Designing a minibinder for Helicobacter CutA

The binder covers a surface of CutA, a divalent-cation tolerance protein from an unclassified Helicobacter, where helices, strands and loops present many acidic and aromatic side chains. The 65-residue binder meets it with an N-terminal loop and two helices. All structures here are computed, and each effect reflects how a modelled interface is rated rather than a measurement.

Target: MANLGRFIQVKLIENGVQMKIHIITTTFGDLSEAEKIRDLLLGDYLSSCIQIQKIQSSYIWQDKIYNETEYKMSIKTTKKNLKKLKNRILSTHSYEIPEILIYKAKSTKKYLKWHKSSIK

Starting binder: EPPPPREPTPENFRRALERLIELIREAKREGRPSERVRRLLDLAYYYDRRHRDRALRRELEEAAQ

Predicted structure:
């Protein structure tokens, strides 16, 4: 009983990791820039799905508060493509210090199958 | 004084355009589909319009041919 319970626990952890999707987020000050970078990333099959949201951003720089309208891009991808995506964004982004955040999220079997089949 | 981190600068547009010109040249050397080259050109011309640099514009035009 104890050994069987341990085996089941290991199995569930492995399946949970296999059902994960990677997400990179970044922001732009201009919608046209965001849309063109979206098209590059999808056209190179680096992502299966990209969402763009208009947001309000507040941040601190040199003891002053800045408030700006930005466009947040959410890029669904795989672990394999994370480095290439980060480097592509960093090298073509117009900001001096672009926000780039990397997340992992659980997803569903059918969605992940489609997601992986859409990426090279 | 350095610009805010979320403000585009002439130097950042120049750096991005230089990288895009390199990517365009790579895509053409590798025989990539013309639609991929077009997407790279669209972004490159977007950056060219934001910060006009005559030497980079010439390089972009050469790479586009």
């Amino acid at each position: 009983m104890a050994n069987l319970g341990r085996f089941i626990q290991v199995k569930l952890i492995e399946n949970g990791v296999q059902m994960k999707i990677h997400i990179i987020t970044t922001t732009f000050g201009d919608l046209s820039e965001a849309e063109k970078i979206r098209d590059l990333l999808l056209g190179d099959y680096l992502s299966s799905c990209i969402q763009i949201q208009k947001i309000q951003s507040s941040y601190i720089w040199q003891d002053k508060i800045y408030n700006e309208t930005e466009y947040k891009m959410s890029i669904k991808t795989t672990k394999k493509n994370l480095k290439k995506l980060k480097n592509r964004i960093l090298s073509t982004h117009s900001y001096e210090i672009p926000e780039i955040l990397i997340y992992k999220a659980k997803s569903t079997k059918k969605y992940l199958k489609w997601h992986k089949s859409s990426i090279k | 004084e350095p610009p805010p981190p979320r403000e585009p600068t002439p130097e950042n547009f120049r750096r991005a355009l230089e990288r895009l010109i390199e990517l365009i040249r790579e895509a053409k050397r590798e025989g990539r589909p013309s639609e991929r080259v077009r997407r790279l050109l669209d972004l490159a011309y977007y950056y060219d319009r934001r910060h006009r640099d005559r030497a980079l514009r010439r390089e972009l035009e050469e790479a586009a041919q």

Each variant mutates the working design, the best binder so far, and is compared with it.

1. Q: What do P3M in the loop, R15H in helix 1 and R39T in helix 2 do? A: The predicted effect is negative. Binder Arg15 hydrogen-bonds to the target backbone at Leu90, Ser91 and His93, whereas histidine only grazes Ser91. Thr39 loses target Gly43. These losses may outweigh Met3's new backbone bond to target Trp61.

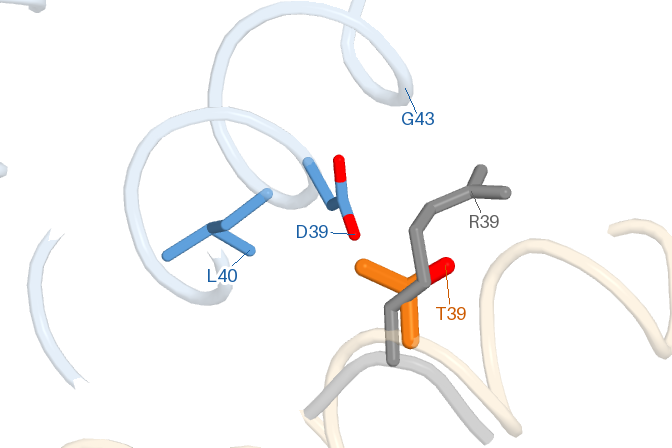
R39T near Asp39, Leu40 and Gly43, with the old side chain gray, the new one orange and target residues blue. Dashes in these pictures mark polar contacts in a single prediction; only those that persist from model to model count as bonds in the text.

2. Q: How do A16G, R19M and R36L fare? A: Their predicted effect is negative. Gly16 gives up alanine's packing on target Thr92, and glycine tends to loosen helices. Met19 still touches target Ser91. Leu36 cannot form a salt bridge with target Asp44, though binder Arg32 takes that role.

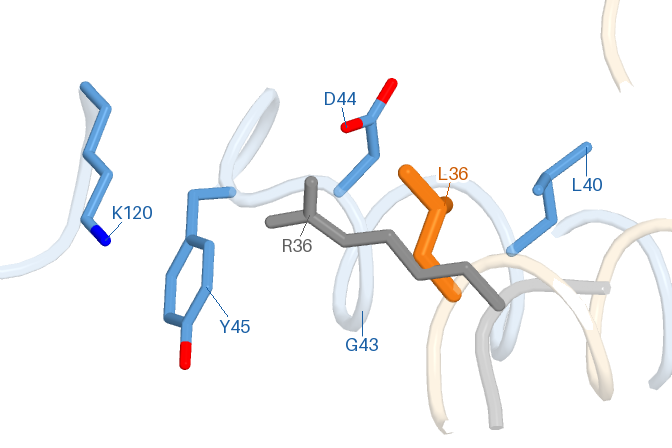
R36L beside target Leu40, Gly43, Asp44, Tyr45 and Lys120.

3. Q: What about R6H and E7R in the loop? A: The predicted effect is positive, and this becomes the working design. His6 trades arginine's salt bridges with target Glu70 and Glu99 for hydrogen bonds to Glu70 and, through its backbone, Tyr95. Arg7, replacing a little-used glutamate, pairs with target Glu68 and contacts Tyr59 and Tyr66. Reversing that charge plausibly suits these acidic strands.

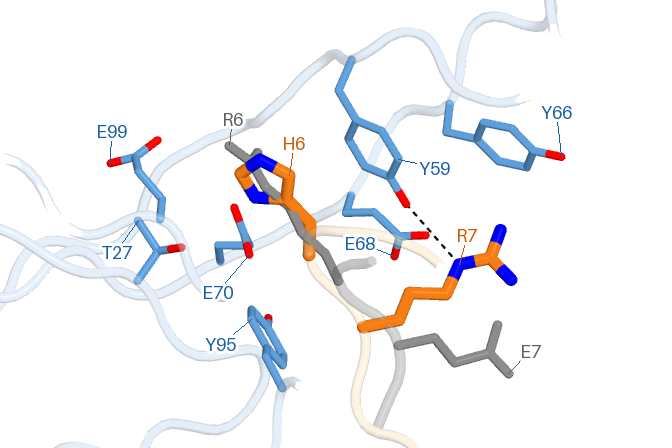
R6H and E7R among target Tyr59, Tyr66, Glu68, Glu70, Tyr95 and Glu99.

4. Q: What follows from E11R and N12G in helix 1, with L41I in helix 2? A: A strongly positive predicted effect, so all three are carried forward. Arg11 reaches target Glu96, which glutamate might repel. Gly12 sheds asparagine's bonds to the target backbone, perhaps making room as binder Thr9 bonds to Glu96 and Arg15 to the Tyr95 backbone. Position 41 stays off the interface.

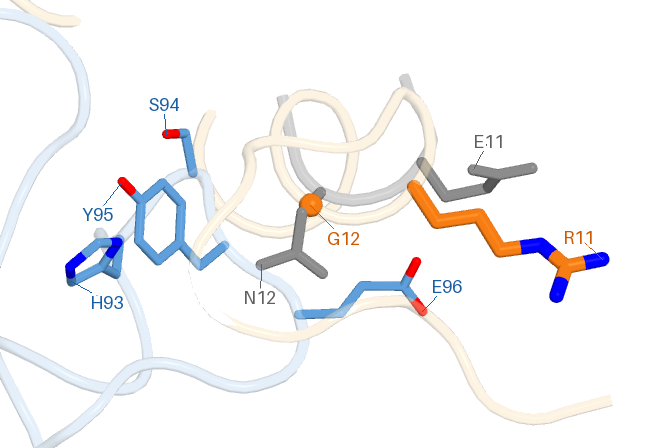
N12G and E11R beside target His93, Ser94, Tyr95 and Glu96.

5. Q: How does the design take P4I, H6Y and L43Y? A: The predicted effect is strongly negative. Ile4 adds contact with target Tyr66, and Tyr43 bonds to the target's Thr92 backbone. Tyr6 exchanges histidine's bond to target Glu70 for one to Glu99. That exchange may matter, but the contacts hardly explain so large a drop.

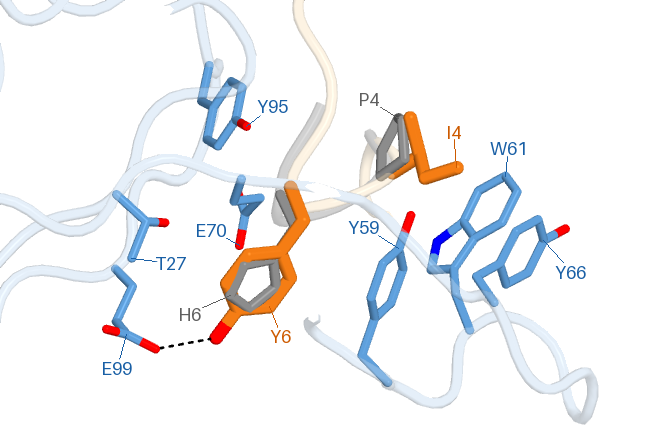
H6Y and P4I near target Tyr59, Trp61, Tyr66, Glu70 and Glu99.

6. Q: Do F13L, R19H and R36Q make a difference? A: The predicted effect is about neutral, and the working design stays. Leu13 still rests on target Ser94, and His19 adds a hydrogen bond to target Ser91. Gln36 replaces the salt bridge to target Asp44 with a bond to the Gly43 backbone, and removes a positive charge near target Arg88, perhaps an even trade.

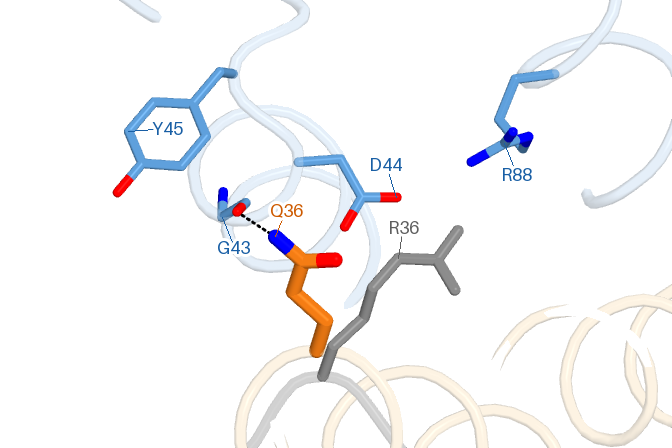
R36Q beside target Gly43, Asp44, Tyr45 and Arg88.

7. Q: What happens with T9V, R15D and D42A? A: The predicted effect is strongly negative, with no reliable placement of the binder. Valine lacks the hydroxyl with which Thr9 can bond to target Glu96. Asp15 would bring negative charge toward the target backbone that arginine bonded, possibly repelling its carbonyls. Binder Asp42 had only brushed target Lys36.

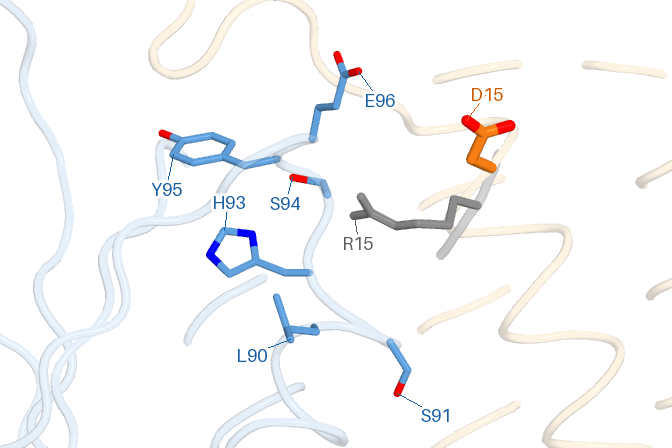
R15D beside target Leu90, Ser91 and His93 through Glu96.

8. Q: And R15N, R36N and R50Y? A: Their predicted effect is roughly neutral, so none is kept. Asn15 loses its hold on the target backbone, Tyr50 drops a salt bridge to target Asp30, and Asn36 hydrogen-bonds to target Asp44. Binder Pro5 gains contacts with target Tyr59 and Ile97, which may compensate. Arg15 thus seems replaceable in some settings.

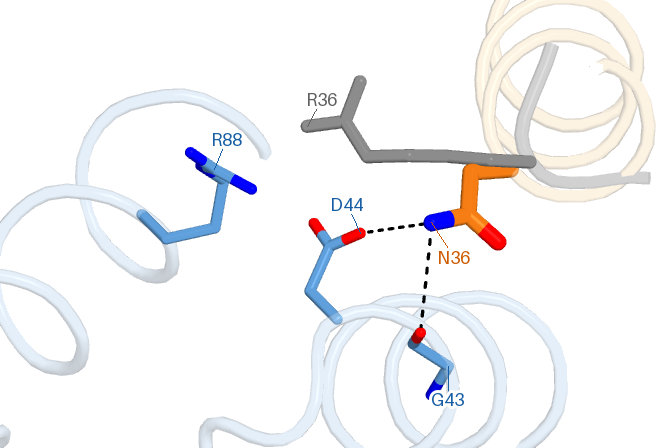
R36N near target Gly43, Asp44 and Arg88.

9. Q: Where do H6T, L40P and D42N lead? A: To a strongly negative predicted effect. Thr6 bonds to target Tyr59 but no longer reaches Glu70 or Glu99. Pro40 still touches the target's own Leu40, yet proline probably distorts helix 2. Asn42, like aspartate, only skims target Lys36.

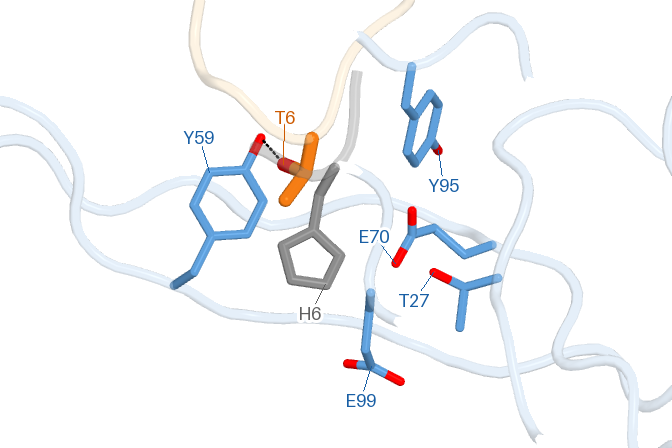
H6T among target Thr27, Tyr59, Glu70, Tyr95 and Glu99.

10. Q: What do P8S, R19A, R36T and L40R bring? A: The predicted effect is positive, giving a new working design. Ser8 adds a hydrogen bond to target Ser94, and Ala19 keeps contact with target Ser91. Thr36 largely withdraws while Arg40 takes over its salt bridge to target Asp44, despite nearby Arg88. Either new polar contact could contribute.

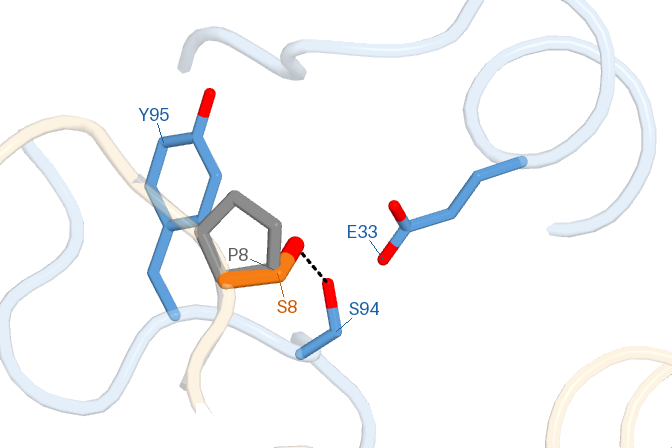
P8S near target Glu33, Ser94 and Tyr95.

11. Q: What comes of E1A, P4S, R40E and Y46E? A: The predicted effect is strongly negative, and the model cannot settle on a pose. Glu40 would face target Asp44, and Glu46 would replace a ring contacting target Asp30 and Glu33, so repulsion is plausible. Glu1's bond to target Gln62 and Pro4's packing on target Trp61 are also at stake.

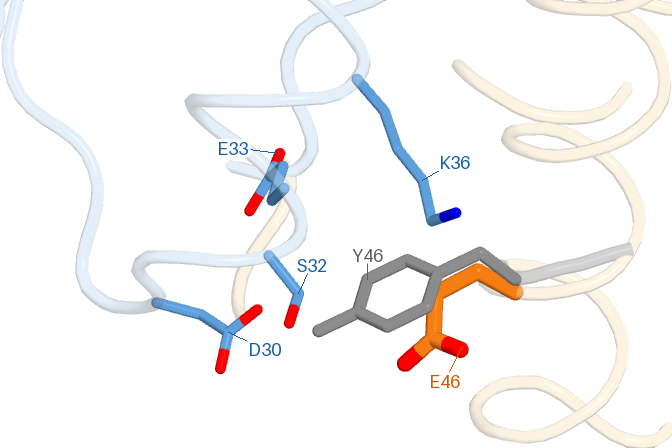
Y46E, laid onto the earlier design's pose, near target Asp30, Ser32, Glu33 and Lys36.

12. Q: How about P3V, L20Y, R39S and R40K? A: Together their predicted effect is strongly negative. Val3 loses target Ile97, and Ser39 loses target Asp39. Lys40 preserves the bridge to target Asp44. Tyr20 keeps target Thr92 and adds Leu40; its bulk may shift the helices, but the contacts leave the cause unclear.

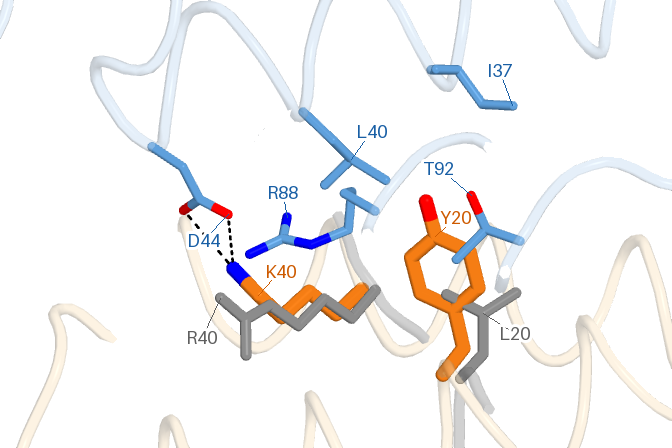
L20Y and R40K near target Ile37, Leu40, Asp44, Arg88 and Thr92.

13. Q: What is the result of R7K and L23V? A: A strongly negative predicted effect. Lys7 keeps the charge but loses the salt bridge to target Glu68, suggesting that arginine's reach and broad tip matter. The shorter Val23 no longer rests against target Arg88, so either mutation could be responsible.

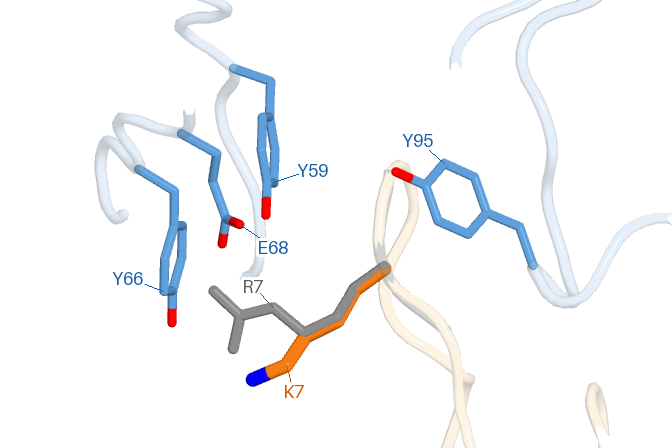
R7K among target Tyr59, Tyr66, Glu68 and Tyr95.

14. Q: How do R7M, R11Y, A16D and Y47W turn out? A: With no dependable pose, the predicted effect is strongly negative. Met7 and Tyr11 remove positive charges beside target Glu68 and Glu96. Asp16 puts a charge where alanine packed on target Thr92. Trp47 lacks the tyrosine hydroxyl that probably bonded to target Glu33 and the Thr92 backbone.

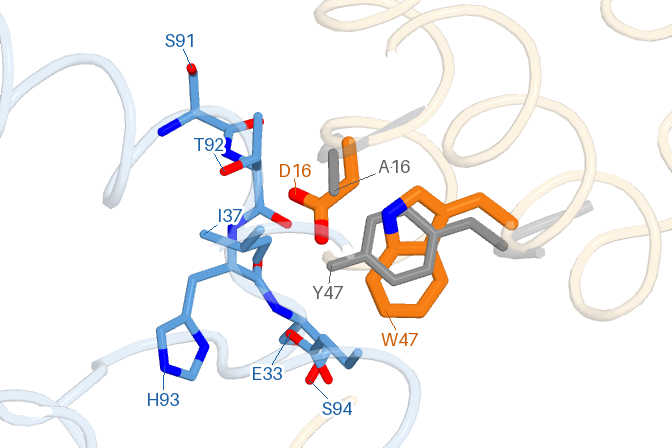
Y47W and A16D near target Glu33, Ile37 and Ser91 through Ser94.

15. Q: What do E1S, H6L, S8V and F13Y change? A: The predicted effect is negative. Leu6 leaves target Tyr59, Glu70 and Glu99 for Ile97, Val8 loses the bond to target Ser94, and Ser1 releases target Gln62. Tyr13 stays on Ser94. The loop apparently shifts without its polar anchors.

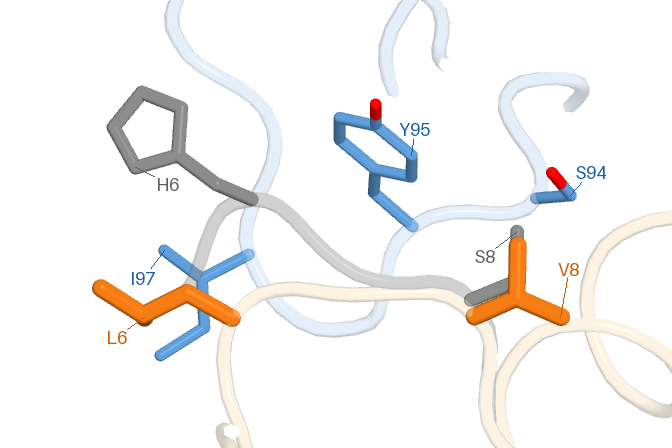
H6L and S8V near target Ser94, Tyr95 and Ile97, with the old binder laid onto the new pose.

16. Q: What happens with P4G, R40A and D42V? A: Here the predicted effect is negative. Gly4 scarcely meets target Trp61 and probably loosens the loop, while Ala40 gives up the bridge to target Asp44. Val42's new packing on target Lys36 seems insufficient to compensate.

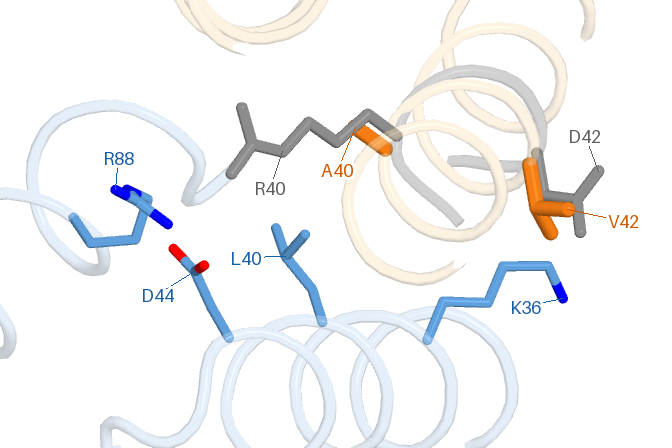
R40A and D42V near target Lys36, Leu40, Asp44 and Arg88.

The best design is variant 10, which combines R6H, E7R, P8S, E11R, N12G, R19A, R36T, L40R and L41I. Its modelled interface is confident, and its predicted effect relative to the start is strongly positive.

Final binder: EPPPPHRSTPRGFRRALEALIELIREAKREGRPSETVRRRIDLAYYYDRRHRDRALRRELEEAAQ

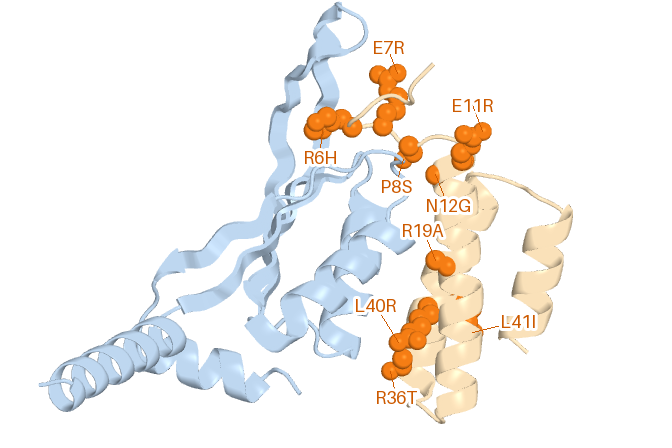
The final complex, with the target pale blue, the binder pale orange and side chains that differ from the start as orange spheres.

What does this target want? Because mutations come in groups, individual preferences are inferences. In the binder's loop, the predictions favor prolines against target Trp61 and Ile97, His6 at Glu70, Arg7 at Glu68, and small hydroxyl side chains at 8 and 9 for Ser94 and Glu96. In helix 1, they favor Arg11 beside target Glu96, Gly12, Ala16 and Leu20 against Thr92, and Leu23 against Arg88. Arg15 bonds extensively to the target backbone, though asparagine is tolerated once. In helix 2, they favor Arg40 near target Asp44, Leu43 against Lys36 and Ile37, and tyrosines at 46 and 47 around Asp30 and Glu33.

Binder positions 13, 19 and 36 appear more forgiving. The predictions argue against acidic residues at 15, 16, 40 and 46, proline within helix 2, tyrosine at 20 or 43, and the replacements tried for His6 and Arg7, even lysine for the latter.